An arginine, set between a lysine and a proline, lies in a loop of the target, 4-oxalocrotonate tautomerase from Betaproteobacteria. An 81-residue minibinder faced this loop and its surroundings with its first and third helices. All structures and binding outcomes here were computed, not measured.

Target sequence: MPMLNLELATAPSAPLARTLAATLRTLTAERLGKRPELTAVSLRFVDPAHWFVDGQSLTELGRPAALLVLRITEGSNTPEAIAAYLAAVHEALRAQLPDLHPVSYTVVDGVPASAWGWGGRTQASRRGSSA

Starting binder: NDDGGDGGGDDDEERYLLMYVMDAINRAVRALERGEGATIEAIDALIRIIREFARHPLAWIYNEDADYYIERLQKLRARLQ

A model of the two together, with the target as the first chain:
């Protein structure tokens, strides 16, 4: 049920994408208690020349950067669990990208249960059982 | 209908409490999976707690999480037998 969108400002790499998708699935399951078989990760490589921090491109800075947006149902995790998740994600990214720019964002976006879902159904419609 | 009523405030506080209970449950499941106090009795007690939690009228947003935690505990229980 969580949807993860990861953008990486670095050279495209299928092995890196595969490793990070697997790592994020594991972190999201362990830290936030989310069922792995319902965890989707979409990853994009972004041109570092088109990503700016403090007015300088990442090409000029010589560093990669990342943006992770995690969508979950609003109210499903505590602020403390989210804070620990952000730290764990940042360290997992640094393990794969040692020069990761410290101004790399992870966003946990809580979505109202009536406004999203999987399989063509809202999360709100899954209160009792699936049809 | 009561124009001054604020049932929403009580529900919001209750939802907030349920969020922390669910986090504590996840932490307890992780601890048992690491072998910390992992007895059949402890696992069965936690499964009962999760099932009681899931009966709360406002706990429905955690139904998929609760099912997942019970599956993890059942797997752990099977390994200890």
């Amino acid at each position: 049920m969580p949807m993860l969108n990861l953008e990486l400002a670095t050279a495209p790499s299928a092995p890196l994408a595969r490793t990070l998708a697997a790592t994020l699935r594991t972190l999201t399951a362990e830290r936030l208690g989310k069922r792995p078989e319902l965890t989707a990760v979409s990853l994009r490589f972004v041109d570092p020349a088109h990503w700016f921090v403090d007015g300088q491109s990442l090409t000029e800075l010589g560093r990669p950067a990342a943006l992770l947006v995690l969508r979950i149902t609003e109210g499903s995790n505590t602020p403390e669990a989210i804070a620990a998740y952000l730290a764990a994600v940042h360290e997992a990214l640094r393990a794969q990208l040692p020069d990761l720019h410290p101004v790399s964002y992870t966003v946990v976006d809580g979505v109202p249960a009536s406004a999203w879902g999987w399989g063509g159904r809202t999360q709100a419609s899954r209160r009792g059982s699936s049809a | 209908n009561d124009d001054g009523g604020d049932g929403g405030g009580d529900d919001d506080e209750e939802r907030y409490l349920l969020m922390y209970v669910m986090d504590a449950i996840n932490r307890a499941v992780r601890a048992l999976e690491r072998g910390e106090g992992a007895t059949i009795e402890a696992i069965d007690a936690l499964i009962r707690i999760i099932r009681e939690f899931a009966r709360h009228p406002l706990a429905w947003i955690y139904n998929e999480d609760a099912d997942y935690y019970i599956e993890r505990l059942q797997k752990l229980r099977a390994r200890l037998q």

Each trial edited the best design so far, called the parent. The first combined R30M in helix 1 with N63F, D65W and E71A in helix 3. R30 lay near the target's like-charged R31, N63 hydrogen-bonded to its R127 backbone, and D65 and E71 formed salt bridges with its K34 and R35. Predicted affinity fell sharply. M30 packed on target E30 and W65 on K34, but F63 and A71 had no steady partners. The lost polar contacts probably outweighed the new packing.

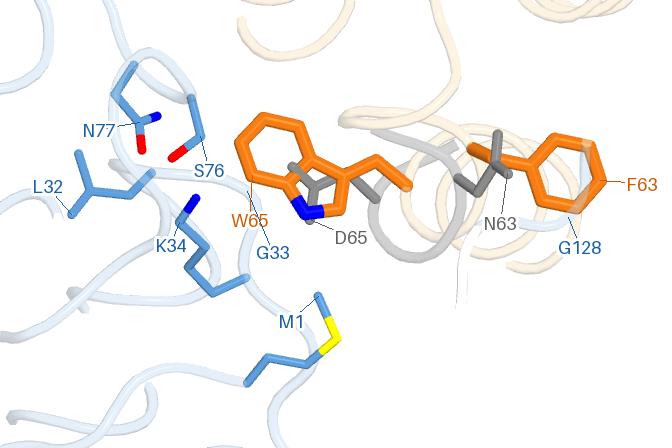
D65W and N63F near target G33, K34 and S76, with old side chains gray, new ones orange and target residues blue. Each close-up shows one of several predicted models, with close polar atoms joined by dashes; the description keeps to bonds found in a majority of the models.

Trial 2 made Y68W in helix 3, where the tyrosine lay along the target loop from G33 to P36. The calculation favored the edit, and it was carried forward. The tryptophan kept K34, R35 and P36 and traded G33 for A29, suggesting that its larger ring covered this surface better.

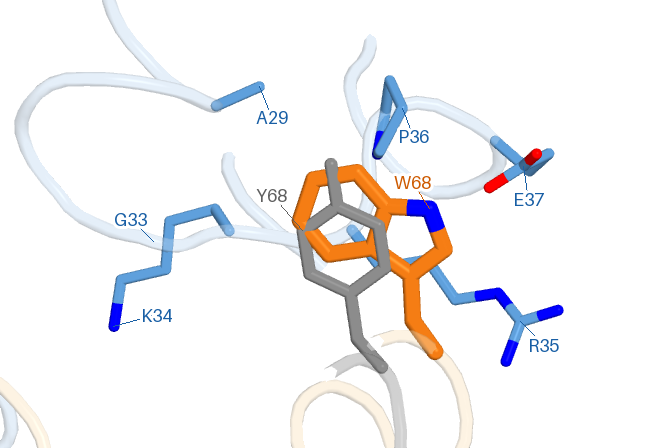
Y68W beside target A29, K34, R35 and P36.

Trial 3 tried Y20F in helix 1. The tyrosine packed on target T78 and E80 and hydrogen-bonded to E80. Predicted affinity was lower. Phenylalanine retained only T78, so the missing hydroxyl probably mattered.

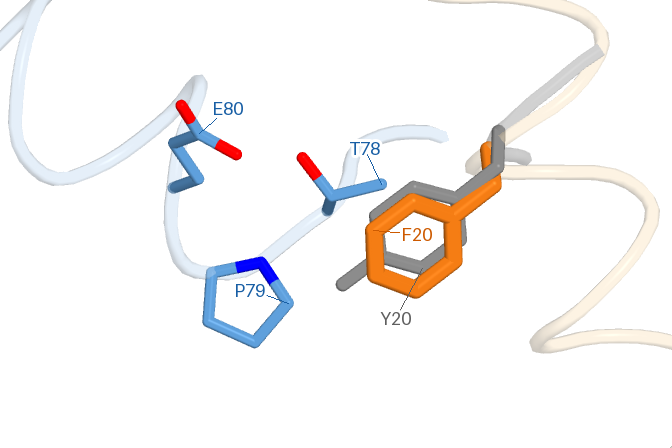
Y20F near target T78 and E80.

Trial 4 replaced the same tyrosine through Y20R. This was disfavored by the calculation. Although arginine could in principle pair with target E80, it touched only T78.

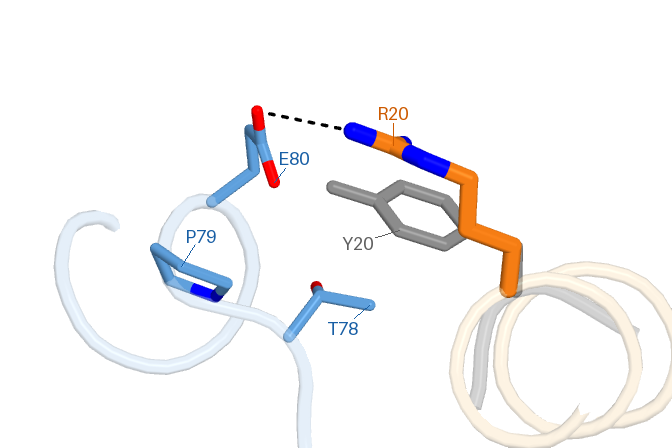
Y20R near target T78 and E80.

With Y20E, trial 5 put an acid there, and predicted affinity fell. Glutamate also touched only target T78. Aromatic, basic and acidic replacements had all lost E80, pointing to that contact as the likely common cost.

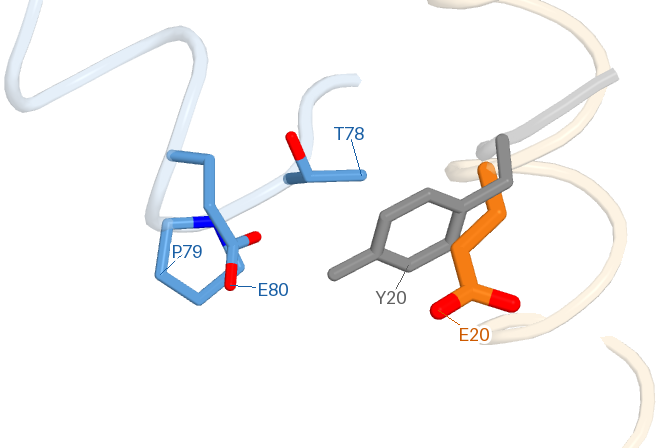
Y20E near target T78 and E80.

Trial 6 paired I61L and Y69F in helix 3. I61 rested on target T73 and S76, while Y69 packed on G33 and hydrogen-bonded to its backbone. The pair had lower predicted affinity. Both kept their packing partners, leaving the lost hydroxyl bond as a plausible cause, though it was not tested separately.

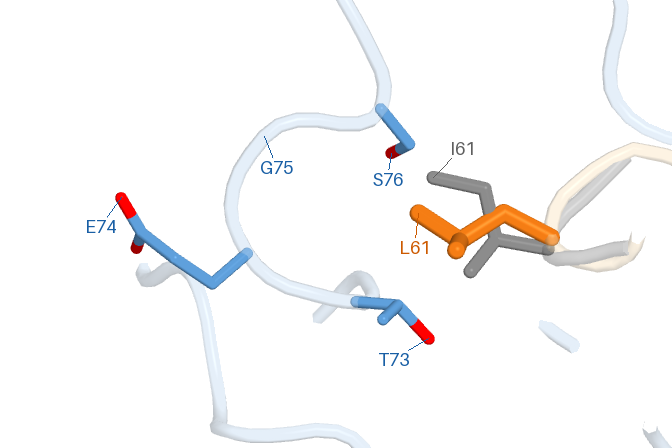
I61L beside target T73 and S76.

Trial 7 combined G4D, in a loop with no steady target contact, with M19A, Y20R and D23E in helix 1. M19 packed on target G75, N77 and T78, Y20 held T78 and E80, and D23 only grazed T78 and A81. Predicted affinity rose, making this the parent. D4 remained unengaged, A19 kept N77 and R20 kept T78. The longer E23 hydrogen-bonded to N77 and to T78's side chain and backbone, and packed on A81. Binder Y16 also settled on T78 and P79 and took over the bond to E80. That may explain why Y20R was now tolerated, but no single edit could be credited.

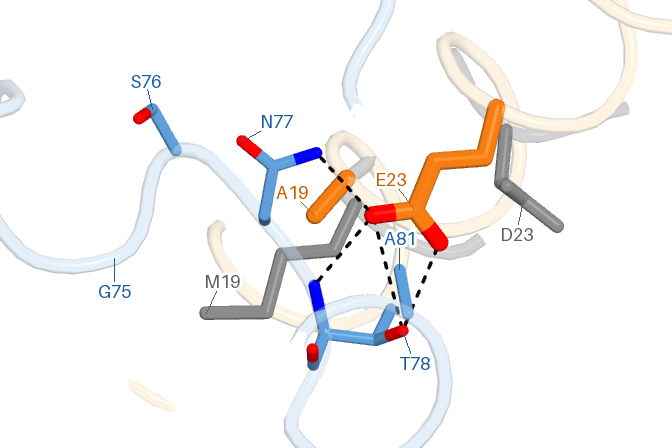
M19A and D23E near target G75, N77, T78 and A81.

Trial 8 restored earlier tyrosines with R20Y and W68Y. R20 touched target T78, and W68 spanned A29 and K34 to P36. The calculation strongly disfavored the combination. Y20 regained its bond to E80, but binder Y16 lost its own, and Y68 did not reach A29. The tyrosines at 16 and 20 may have competed, adding to the cost of the smaller ring at 68.

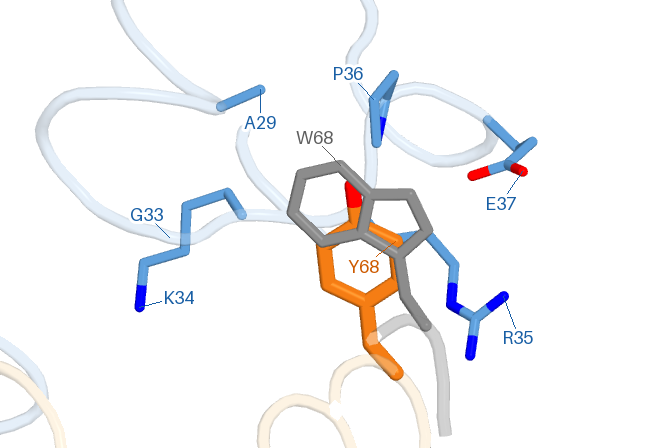
W68Y beside target A29, K34, R35 and P36.

Trial 9 used E23R to reverse the charge of the residue bonded to target N77 and T78. Predicted affinity was much lower. Arginine packed on E80 and A81 without those hydrogen bonds, and binder Y16 lost its bond to E80. T78 lies just before a target helix, where free backbone NH groups typically suit an acceptor such as glutamate.

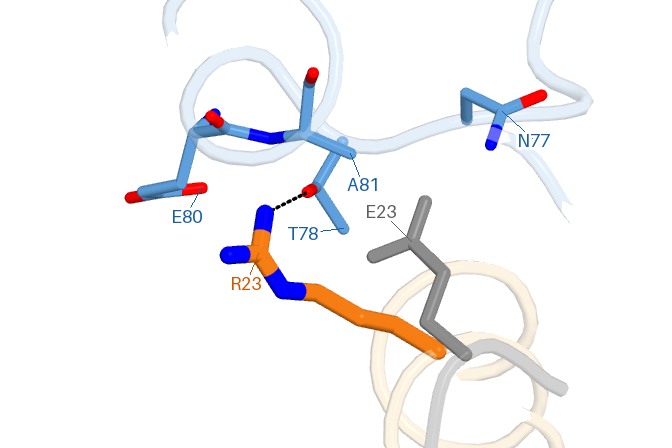
E23R near target N77, T78, E80 and A81.

In trial 10, Y69L replaced the tyrosine bonded to the backbone of target G33. The predicted affinity dropped. Leucine made no steady contact, presumably because it was shorter and had no donor for the glycine's carbonyl.

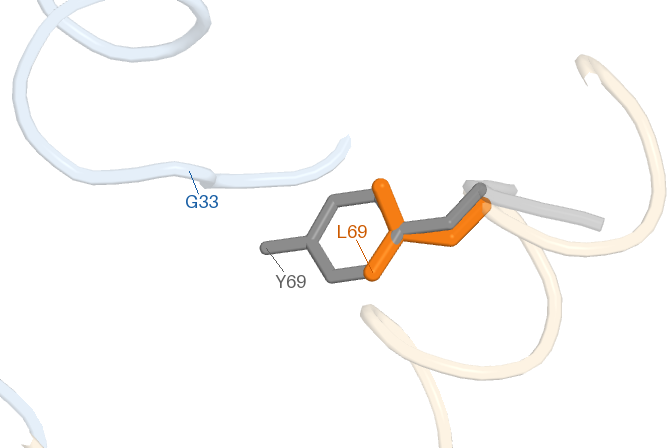
Y69L near target G33.

Trial 11 joined E23H and N26K in helix 1. E23 held target N77 and T78, while N26 bonded to the E30 backbone and packed on G33. The result was heavily disfavored by the calculation. No reliable pose emerged, so the new contacts could not be interpreted, nor the edits' effects separated.

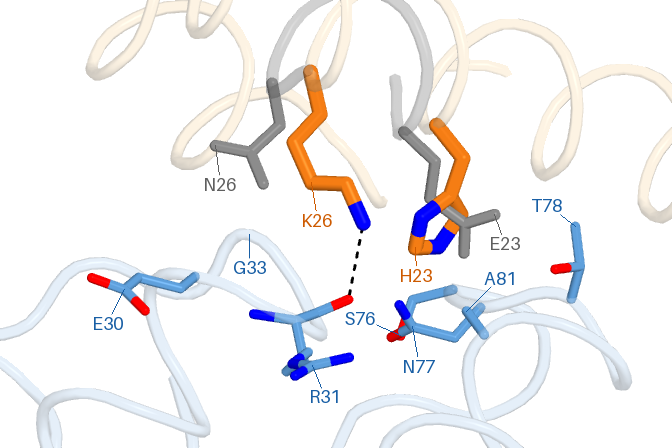
E23H and N26K with target E30, G33, N77 and T78.

Trial 12 made R30I in helix 1 and D65S in helix 3. In this parent, R30 formed a salt bridge with target E30, and D65 bonded to the R35 backbone. Predicted affinity was higher, and both edits were kept. I30 packed on E30, S65 bonded to the G33 backbone, and binder N63 and E64 regained bonds to target R127 and Q123. Smaller, uncharged side chains may have helped helix 3 seat itself.

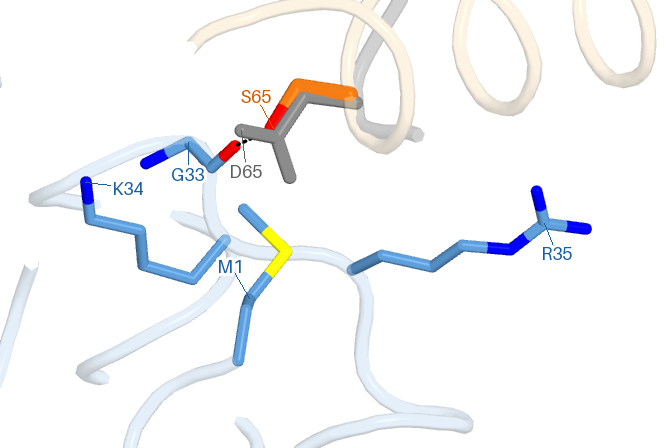
D65S beside target G33, K34 and R35.

Trial 13 tested D67E in helix 3, where the aspartate packed on target A131 and bonded to its backbone. Predicted affinity was essentially unchanged, so the parent stayed. Glutamate formed a salt bridge with R35 instead, apparently an even exchange.

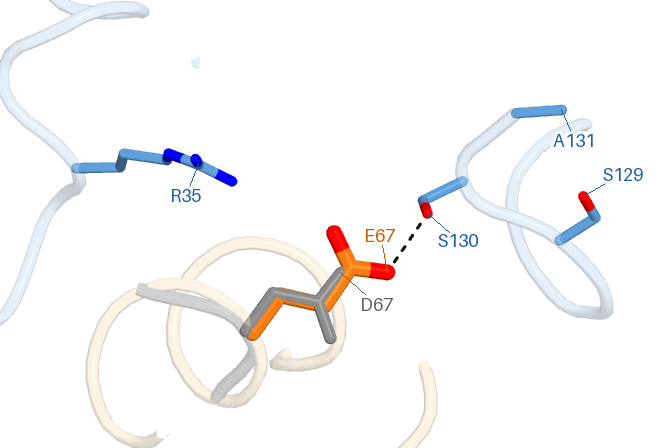
D67E with target R35 and A131.

Trial 14 brought together Y16F, M22F and E23Y in helix 1 and E71A in helix 3. Y16 held target T78 through E80, M22 brushed the loops around G33 and S76, E23 bonded to N77 and T78, and E71 paired with R35. There was a steep fall in predicted affinity. F22 packed on G33 and Y23 on A81, while F16 and A71 lost steady contact. Ring packing seemingly could not replace the polar anchors.

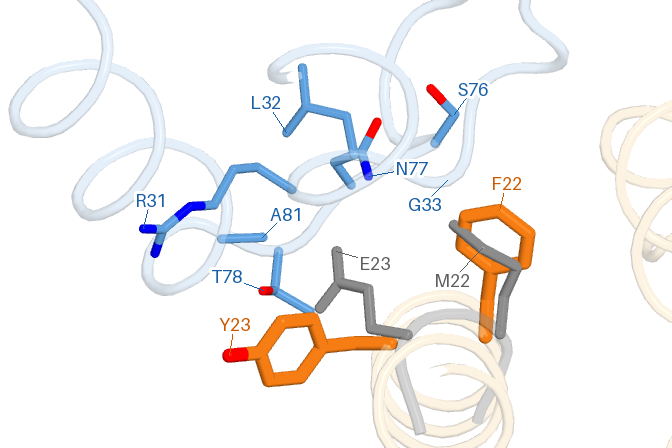
E23Y and M22F near target G33, N77, T78 and A81.

Trial 15 shortened a helix 3 acid with E64D. The glutamate packed on target M1 and L38 and hydrogen-bonded to W118 and Q123. Predicted affinity held about level, and the edit was not adopted. Aspartate kept only L38, so those bonds may have contributed little, or binder W60's new packing on Q123 compensated.

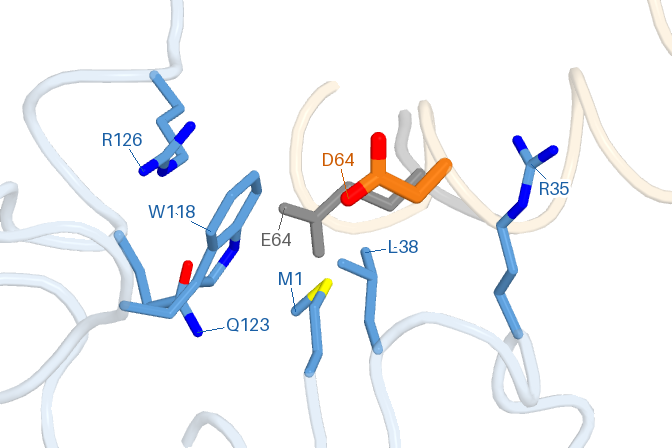
E64D near target M1, L38, W118 and Q123.

Trial 16 combined M22R in helix 1 with Y62H in helix 3. M22 had only glancing contacts, while Y62 packed on target S76 and bonded to its backbone. The calculation disfavored the pair. The binder shifted, with R22 bonding to the S76 backbone and H62 moving to A113, Q123, A124 and R126. The shift cost contacts at binder E23, N26 and W60, perhaps more than it gained.

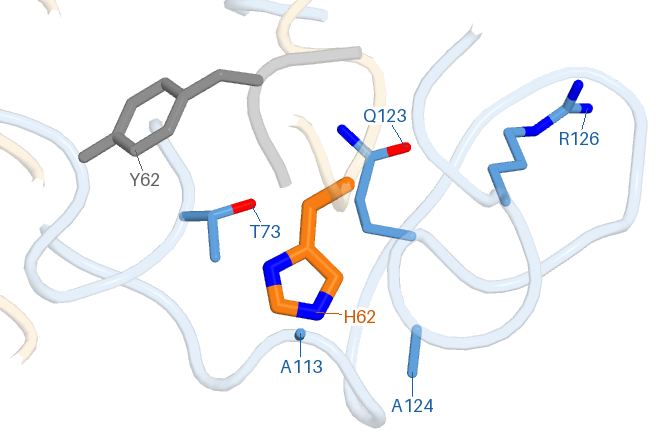
Y62H near target A113, Q123, A124 and R126, with the old binder laid onto the new pose.

Trial 17 placed Y69D and E71P in helix 3, replacing the bond to target G33 and the salt bridge to R35. Predicted affinity came out far lower. Neither new residue made steady contact, and proline, lacking a backbone NH, may also have disturbed the helix.

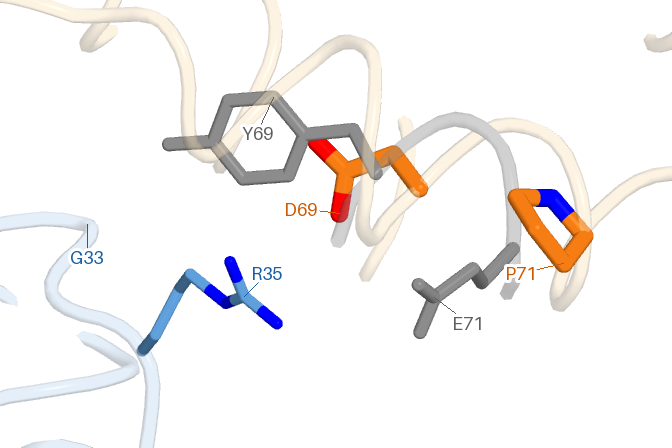
Y69D and E71P near target G33 and R35.

The best design came from trial 12 and carried G4D, M19A, Y20R, D23E, R30I, D65S and W68 in place of the original tyrosine. Its predicted affinity was far higher than the start's, with a confidently modelled interface.

Final binder: NDDDGDGGGDDDEERYLLARVMEAINRAVIALERGEGATIEAIDALIRIIREFARHPLAWIYNESADWYIERLQKLRARLQ

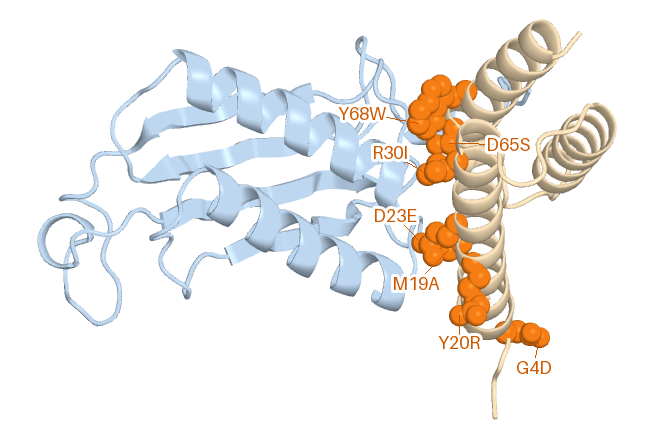
The final complex, with the target pale blue, the binder pale orange and side chains that differ from the start as orange spheres.

Overall, the predictions favored a binder that gripped two patches of the target. At N77 through A81, they favored glutamate at binder position 23 and a tyrosine bonded to target E80, from position 16 in the final design. At A29 through P36, they favored tryptophan at binder position 68 and a tyrosine at 69 to reach the G33 backbone. Binder N26, Y62 and E71 supplied further polar contacts, and I30 with S65 was favored as a pair, though none of these was tested alone. Binder positions 64 and 67 accepted either acid.

The predictions argued against arginine at binder position 23 and leucine at 69, and against combinations that put rings at 23, aspartate at 69 with proline at 71, or otherwise gave up polar anchors for hydrophobic packing.